# Design review: a minibinder against an electron transfer flavoprotein alpha subunit

The starting design is a 66-residue minibinder that lays its third strand alongside a strand of its target, an electron transfer flavoprotein subunit alpha/FixB family protein from Bacteroidota. All structures and binding outcomes here are computed predictions, not measurements.

Target sequence: MSVLIFIDHADGQVKKASLEALSYGAKVAAQLGTEAYGFVLGTVSDDLVALGKYGVSKIHQVSNEALNQLDAQVYAGATASLVESTGATVVIFPNNLVGKAVAPRVSARLKAGLVSGATGLPETGDGFVVKKAVFSGKATAKIKIDTAVKLITLNPNAYPVTEIGGSSAEIVEAGVSLQAPAIKVTRSTAATGELLLTEAEIVVSGGRGLKGPENWQLYLQG

Starting binder sequence: GDDDDVAEYFATIIKYDPEKREIFIKAKPADDEDPDNPALTILLEIKPGVKVPPDLKKLVFAFLAQ

In silico complex, binder last:
Amino acid sequence: MSVLIFIDHADGQVKKASLEALSYGAKVAAQLGTEAYGFVLGTVSDDLVALGKYGVSKIHQVSNEALNQLDAQVYAGATASLVESTGATVVIFPNNLVGKAVAPRVSARLKAGLVSGATGLPETGDGFVVKKAVFSGKATAKIKIDTAVKLITLNPNAYPVTEIGGSSAEIVEAGVSLQAPAIKVTRSTAATGELLLTEAEIVVSGGRGLKGPENWQLYLQG
Amino acid sequence: GDDDDVAEYFATIIKYDPEKREIFIKAKPADDEDPDNPALTILLEIKPGVKVPPDLKKLVFAFLAQ
Repeated sequence: MSVLIFIDHADGQVKKASLEALSYGAKVAAQLGTEAYGFVLGTVSDDLVALGKYGVSKIHQVSNEALNQLDAQVYAGATASLVESTGATVVIFPNNLVGKAVAPRVSARLKAGLVSGATGLPETGDGFVVKKAVFSGKATAKIKIDTAVKLITLNPNAYPVTEIGGSSAEIVEAGVSLQAPAIKVTRSTAATGELLLTEAEIVVSGGRGLKGPENWQLYLQG
Repeated sequence: GDDDDVAEYFATIIKYDPEKREIFIKAKPADDEDPDNPALTILLEIKPGVKVPPDLKKLVFAFLAQ
């Protein structure tokens, strides 16, 4: 059991959004009585050991050359492999370009509940409940993630960068299989609304497509 | 973004408390083999001063489509 935090980088530097996600993830791990591990996909020139000051004890690095360019399916496959090998129960991405592309695909591969756009720490006393703002702030949603693996993307500025001082992270090269399908298309747009609407159920299709609201599917928030 | 990467969900309105302005929703994958294992349980809290439409299904649909 552990919390895995994605470390995003640009031009060899770790992004502030990932420092926020690391600080957030370390606190989540403390709430759950477990450890926080970072993971990095591709090659980074920044000092990964120093990231331990944000509360992660270990960083799994996957140095495979195929990960040096963003490919959301390849990234999702590598992430899913790390979840399996580390036994992670929570996976955290920053809610930036990479996190928005990769997290829904990890969610689909692992059949893991995803809350995209978290605004604060989960409530863990009774289940695992994450808050987000909806309808341009006219409502809040408290979403209980009922799956064994929980996925979160953290909104920018939703948790402050927090140093716990003095710690160093162990950097571990992870052997991750990238034979996960390179197929980028998962077929899933089906309208079942007349049956579900008759039974007081709502069929929601939502994704990154430009189809109307009746065709969006909630499982993969875009 | 290709829409083939998404799964369909069934969402059921479990409870509406108009005094607290709270709507309880369960959402699960449409092709989930375990019907008793919902992926998300949602409490939607509508802020004071915001009108709650009488058709709660449309409100929940708008929420889930985000």

Binder residues Ala39, Thr41, Leu43, Glu45 and Lys47 form backbone hydrogen bonds with target Asp146, Lys144, Lys142, Thr140 and Lys138, respectively. Between them, binder Leu40, Ile42 and Leu44 cover a nonpolar surface that includes target Ala141, Ile143 and Ile145. The binder's helix gathers Leu59, Ala62, Phe63 and Gln66 around target Phe135, while its Asp5 forms a salt bridge with target Arg105.

Each mutant is built on and compared with the incumbent, the best design so far. Changes always refer to the binder.

## The paired strand and its flanks

The first mutant is A7I/L40F. Ala7, in the binder's N-terminal loop, has no stable contact, while Leu40 rests on target Gly113, Ile143 and Ile145. What the pair does is boost predicted binding, and it becomes the incumbent. In a shifted pose, Phe40 keeps the leucine's partners and adds target Leu114. Ile7 meets target Ala108 and forms a backbone hydrogen bond with target Leu220, and binder Asp31 gains a salt bridge to target Lys111. Extra nonpolar burial may help, but neither change can take sole credit.

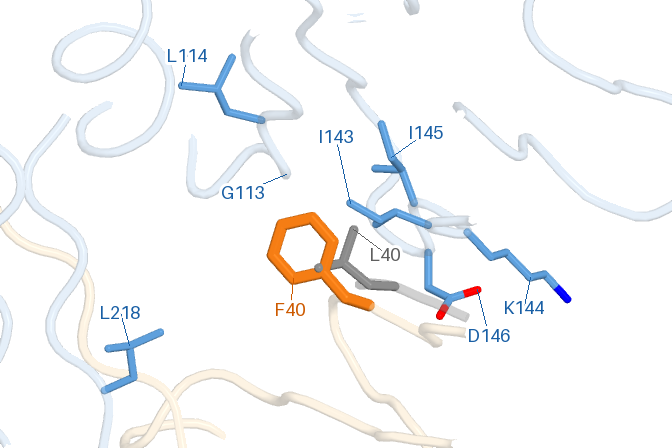
L40F near target Gly113, Leu114, Ile143 and Ile145, with the old side chain gray, the new one orange and target residues blue. The close-ups each come from a single predicted structure, whose polar contacts are dashed; some don't hold up in repeat predictions, and the text doesn't count them.

V6I/L44M/F61W alters loop residue Val6, which touches target Tyr219, strand residue Leu44, which grazes the surface around target Ala141, and helix residue Phe61, which lies on target Leu218. Predicted binding is severely impaired, and the incumbent stays. No reliable pose emerges. The bulky tryptophan may be hard to accommodate, but any of the changes could be responsible.

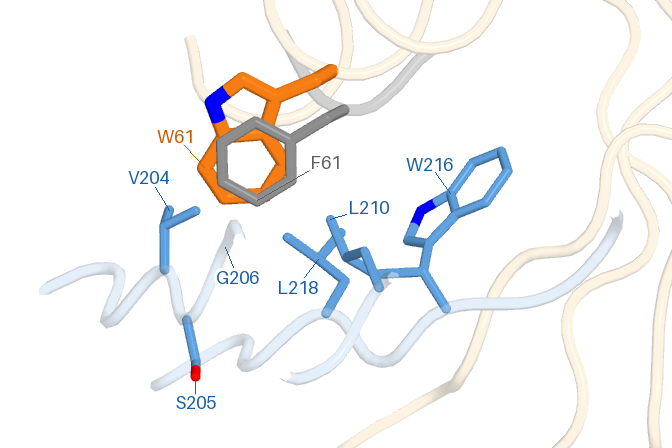
F61W laid onto the earlier design's pose, near target Leu210, Trp216 and Leu218.

I7F/F40N replaces the isoleucine on target Ala108 and the phenylalanine in the patch around target Ile143. It leaves the modelled hold on the target far looser and is dropped. Again the binder cannot be placed with confidence. A polar asparagine plausibly suits that greasy patch poorly, though the larger residue at position 7 may also contribute.

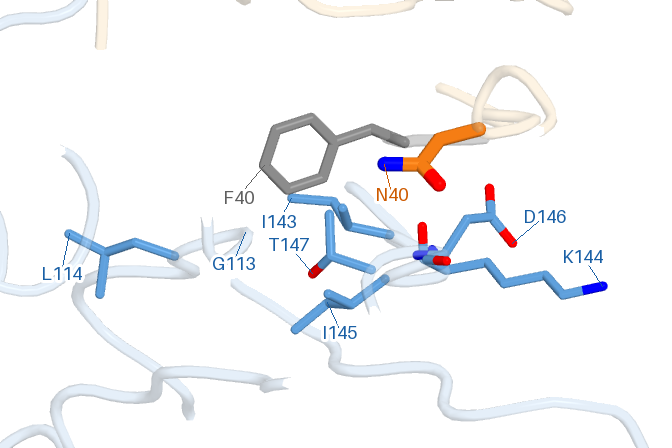
F40N laid onto the earlier design's pose, beside target Gly113, Leu114, Ile143 and Ile145.

F10E puts a charge on the binder's first strand, where Phe10 leans on target Gln217. Placed in the incumbent, it shifts predicted binding unfavorably and is not kept. Glu10 hydrogen-bonds to target Gln221, and the shifted binder gains other contacts. However, its Asp5 loses target Gln73 and Arg105, and its Ile7 loses target Ala108. These losses in the loop may outweigh the gains.

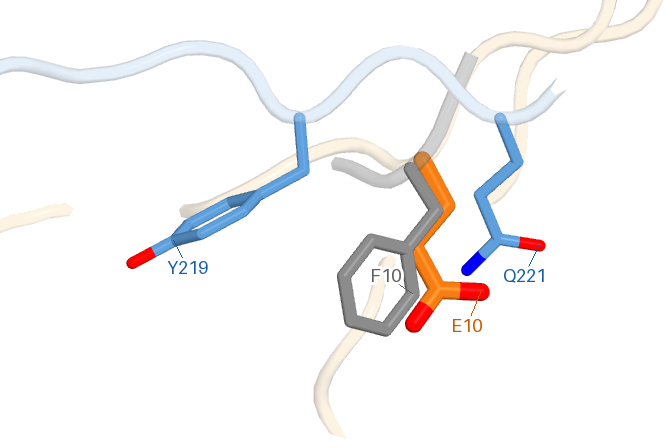
F10E near target Tyr219 and Gln221, with the old binder laid onto the new pose.

F40L alone restores leucine where the ring touches target Gly113, Leu114, Ile143 and Ile145. It is expected to lower affinity, so Phe40 stays. The pose shifts, Leu40 retains only target Gly113, and binder Thr41 loses a backbone hydrogen bond to target Asp146. In this background, the smaller side chain seems to seat the strand less well.

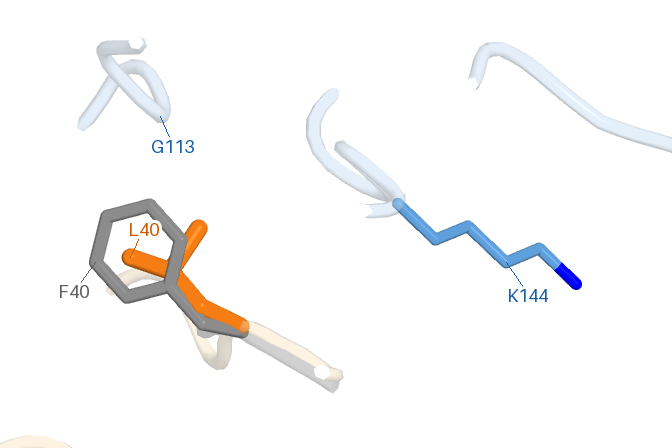
F40L near target Gly113 and Lys144, with the old binder laid onto the new pose.

L43Q/K57R changes strand residue Leu43, paired with target Lys142, and helix residue Lys57, which lies against target Pro213 and Trp216. The mutant is predicted to bind about as well as the incumbent, which remains. Gln43 keeps both the backbone bond and the packing, suggesting that neither requires leucine. Arg57 finds no lasting partner, while binder Phe61 and Phe63 pick up target Trp216 and Ile143, respectively.

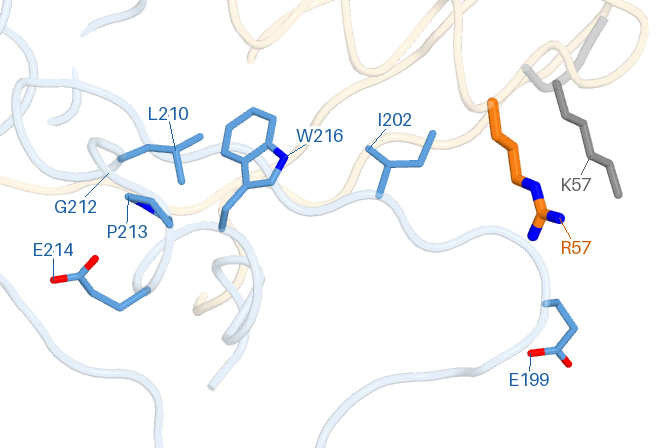
K57R with target Glu199, Pro213 and Trp216 nearby.

## The margins of the binder's sheet

T12V swaps a hydroxyl for a methyl on the first strand, where Thr12 only brushes target Asn215. What it does, basically, is leave predicted binding as it was, and it is not carried forward. Valine reaches target Trp216 in a shifted pose, but that contact apparently brings no net benefit.

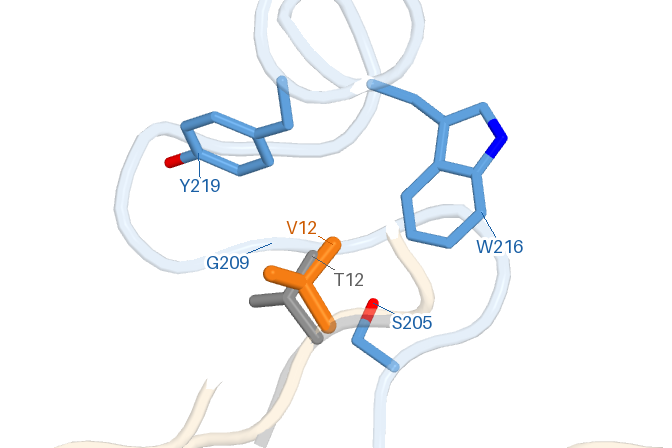
T12V near target Trp216 and Tyr219, with the old binder laid onto the new pose.

P38Y sits at the start of the third strand, where Pro38 makes glancing contact with target Asp146. Computed binding is improved, and this mutant becomes the incumbent. Tyr38 hardly touches that aspartate either, so its own contacts do not explain the gain. The pose shifts and binder Phe63 reaches target Ile143. Removing proline's backbone constraint may let the strand settle better.

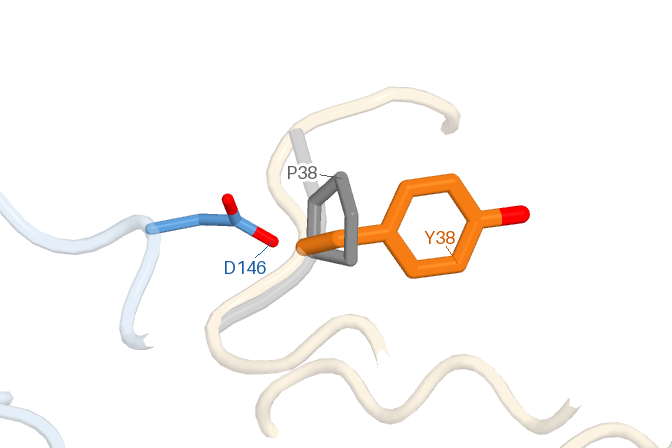
P38Y beside target Asp146, with the old binder laid onto the new pose.

D3Y/T12Q/I13H changes one N-terminal loop residue and two first-strand residues, none in regular contact with the target. It leaves the predicted hold much looser and is set aside. The new side chains also lack stable contacts, yet the binder adopts a different pose. An effect on its own fold is possible, but the contacts give no explanation.

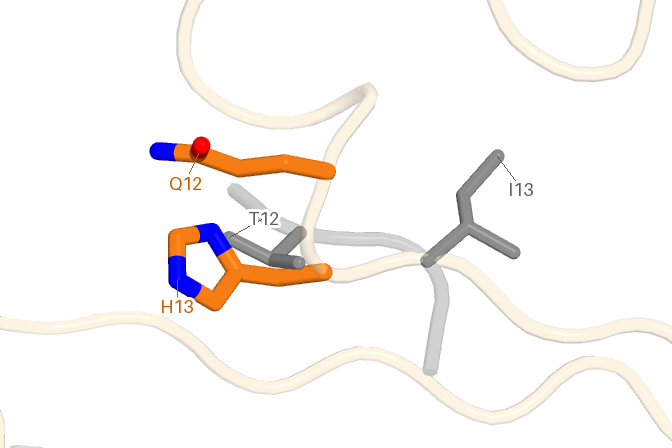
T12Q and I13H, with the old binder laid onto the new pose and no target residue close enough to draw.

P29F replaces a second-strand proline that has no consistent target partner. Placed in the incumbent, it shifts predicted binding favorably and is kept. Phe29 lies against target Lys111 and Ala112, while binder Ile7 moves from target Ala108 to Pro104 as the pose adjusts. The ring probably extends the interface by covering the alanine and the lysine's hydrocarbon stem, though losing proline could also matter.

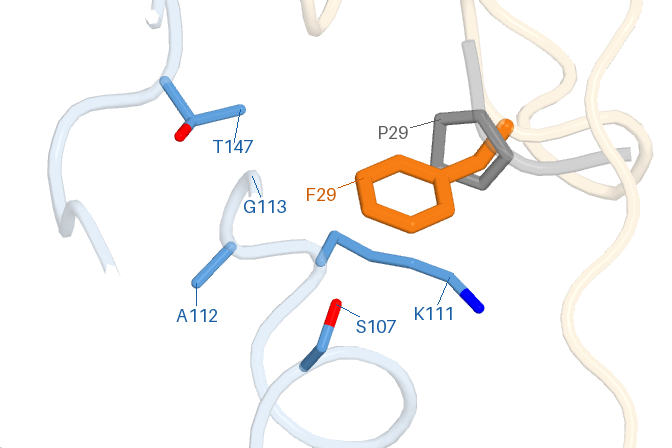
P29F beside target Ser107, Lys111, Ala112 and Gly113.

Y9F removes the hydroxyl from a first-strand tyrosine that skims target Ile202 and Val203. It is expected to lower affinity, and Tyr9 stays. In the shifted pose, Phe9 makes similarly faint contact with those residues and target Val204. No lost hydrogen bond to the target accounts for the result.

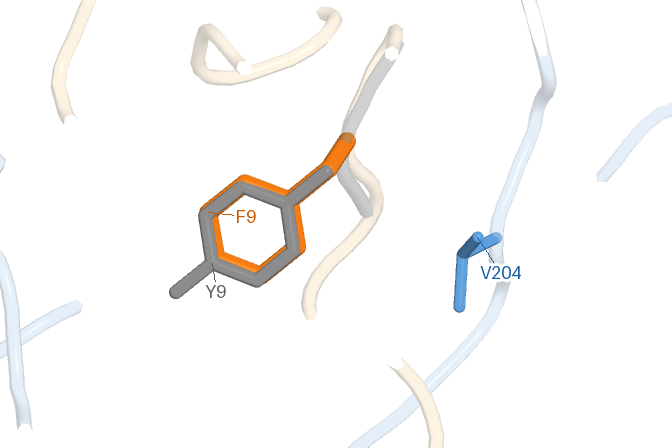
Y9F near target Val204, with the old binder laid onto the new pose.

## The helix and loops around the paired strand

I7A/F40L/F61K trims Ile7, which rests on target Pro104, and Phe40, which covers target Gly113, Leu114, Ile143 and Ile145. It also puts a charge in place of helix residue Phe61, now without a steady target contact. This mutant is predicted to bind better and becomes the incumbent.

With the pose shifted, Ala7 forms a backbone hydrogen bond with target Pro104 and touches target Ala108. Leu40 keeps all the ring's partners except target Leu114, and binder Gln66 gains target Val134. Lys61 has no lasting partner and may simply suit solvent better. Since F40L alone is unfavorable in an earlier background, either its effect depends on context or the other changes outweigh it.

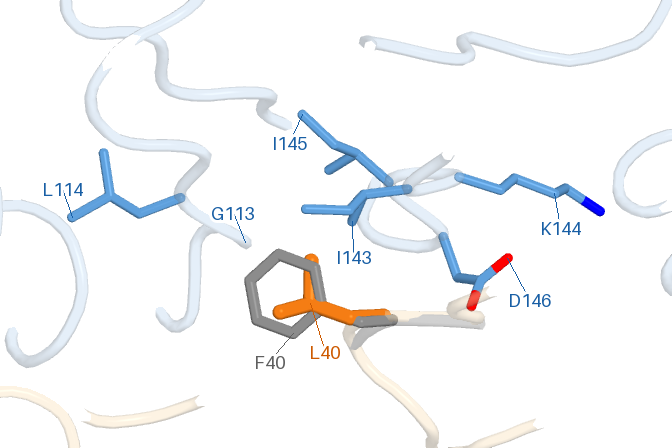
F40L among target Gly113, Leu114, Ile143 and Ile145, with the old binder laid onto the new pose.

I13L/A39L alters Ile13, which has no stable contact, and Ala39, whose backbone pairs with target Asp146. Modelled binding is greatly impaired, so neither change is kept. Leu39 preserves the pairing and adds target Gly113, Leu13 reaches target Trp216, and further contacts appear elsewhere as the pose shifts. These gains do not explain the loss, and they show that more contacts need not mean a better design.

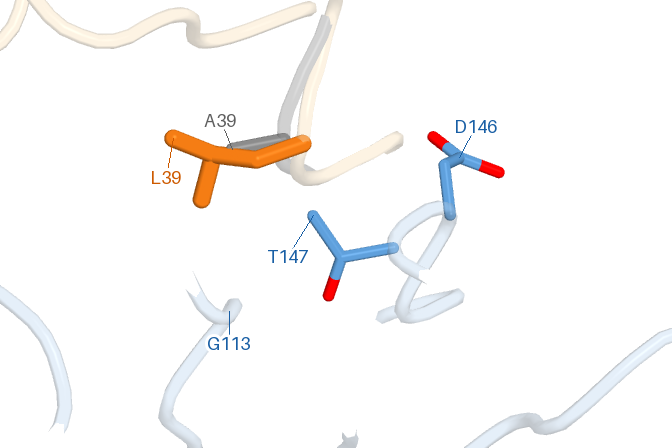
A39L near target Gly113, Asp146 and Thr147, with the old binder laid onto the new pose.

K47M/K57H/F63V changes loop residue Lys47, on target Gly137 and Lys138, and two helix residues. Lys57 forms a salt bridge with target Glu199, and Phe63 covers target Val134, Phe135, Ala141 and Ile143. The predicted hold is left about as it was, and the incumbent stands.

Met47 keeps target Lys138, His57 moves to target Gln217, and Val63 touches target Val134 and makes a backbone hydrogen bond to target Lys132. Binder Ala62 and Gln66 lose contacts, but binder Tyr9, Leu44 and Pro53 engage target Leu114, Ala141 and Phe135, respectively. The shifted pose may be compensating for what is lost.

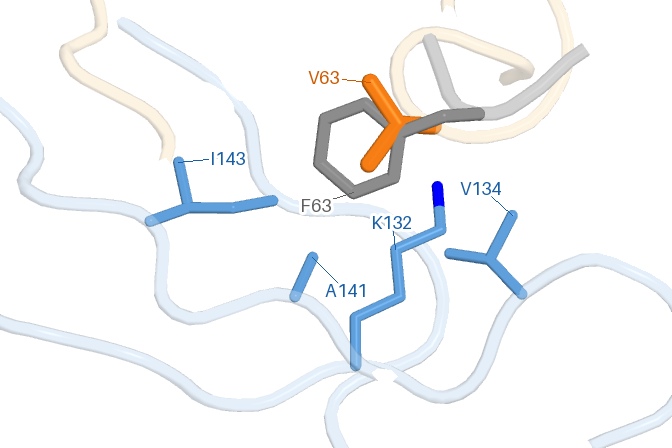
F63V near target Lys132, Val134, Ala141 and Ile143, with the old binder laid onto the new pose.

V6D/K47Q/L59F replaces Val6, on target Pro104 and Arg105, Lys47, on target Gly137 and Lys138, and Leu59, on target Phe135. Together the changes shift predicted binding unfavorably and are dropped. Asp6 forms a salt bridge with target Arg105, binder Glu45 forms another with target Lys142, and Phe59 stays on target Phe135. However, Gln47 loses target Gly137 and binder Phe63 leaves target Ile143. The new charge pairs may not repay the cost of shedding water and rearranging the packing, though no single change can be blamed.

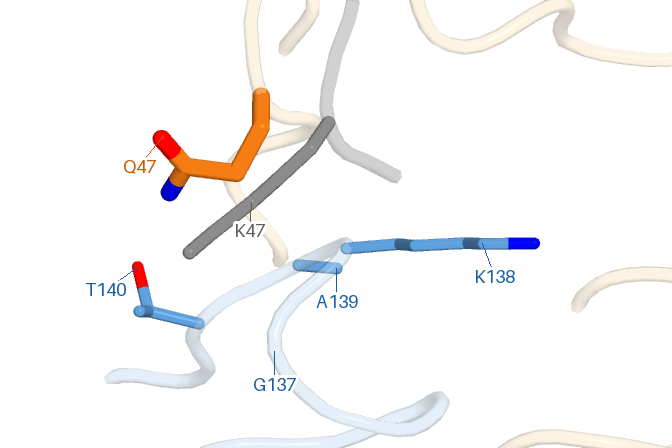
K47Q beside target Gly137, Lys138, Ala139 and Thr140.

## The interface as a whole

The best design in the series is the incumbent produced by I7A/F40L/F61K. Positions 7 and 40 are back to their starting residues, so it differs from the start by P29F/P38Y/F61K. It is predicted to bind far better than the start, with a confidently modelled interface.

Final binder sequence: GDDDDVAEYFATIIKYDPEKREIFIKAKFADDEDPDNYALTILLEIKPGVKVPPDLKKLVKAFLAQ

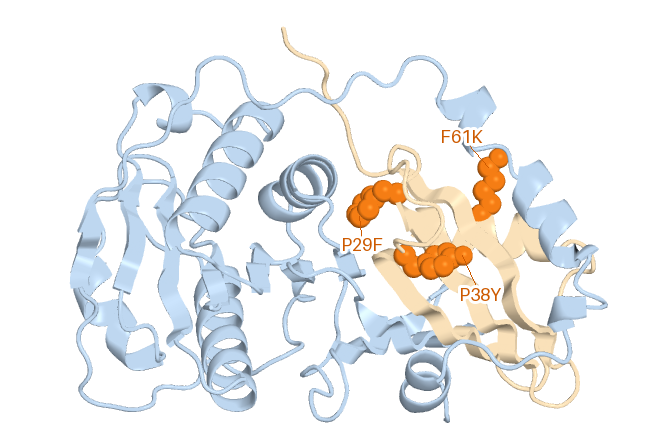
The final complex, with the target pale blue, the binder pale orange and the side chains of P29F/P38Y/F61K as orange spheres.

The predictions favor a binder that pairs its backbone with target Lys138 through Asp146, using positions 39, 41, 43, 45 and 47. Nonpolar side chains at binder positions 40 and 42 cover the patch around target Ile143, with leucine or phenylalanine at 40 depending on context. A largely nonpolar helix face at positions 59, 62 and 63 surrounds target Phe135, while binder Val6 and Ala7 meet the target helix at Pro104.

Single changes support phenylalanine at binder position 29, against target Lys111 and Ala112, tyrosine at 38, and retaining Tyr9 and Phe10. Lysine at 61 is supported only in combination. The predictions argue against glutamate at 10 and, less certainly because other changes accompany them, asparagine at 40, leucine at 39, tryptophan at 61 and aspartate at 6.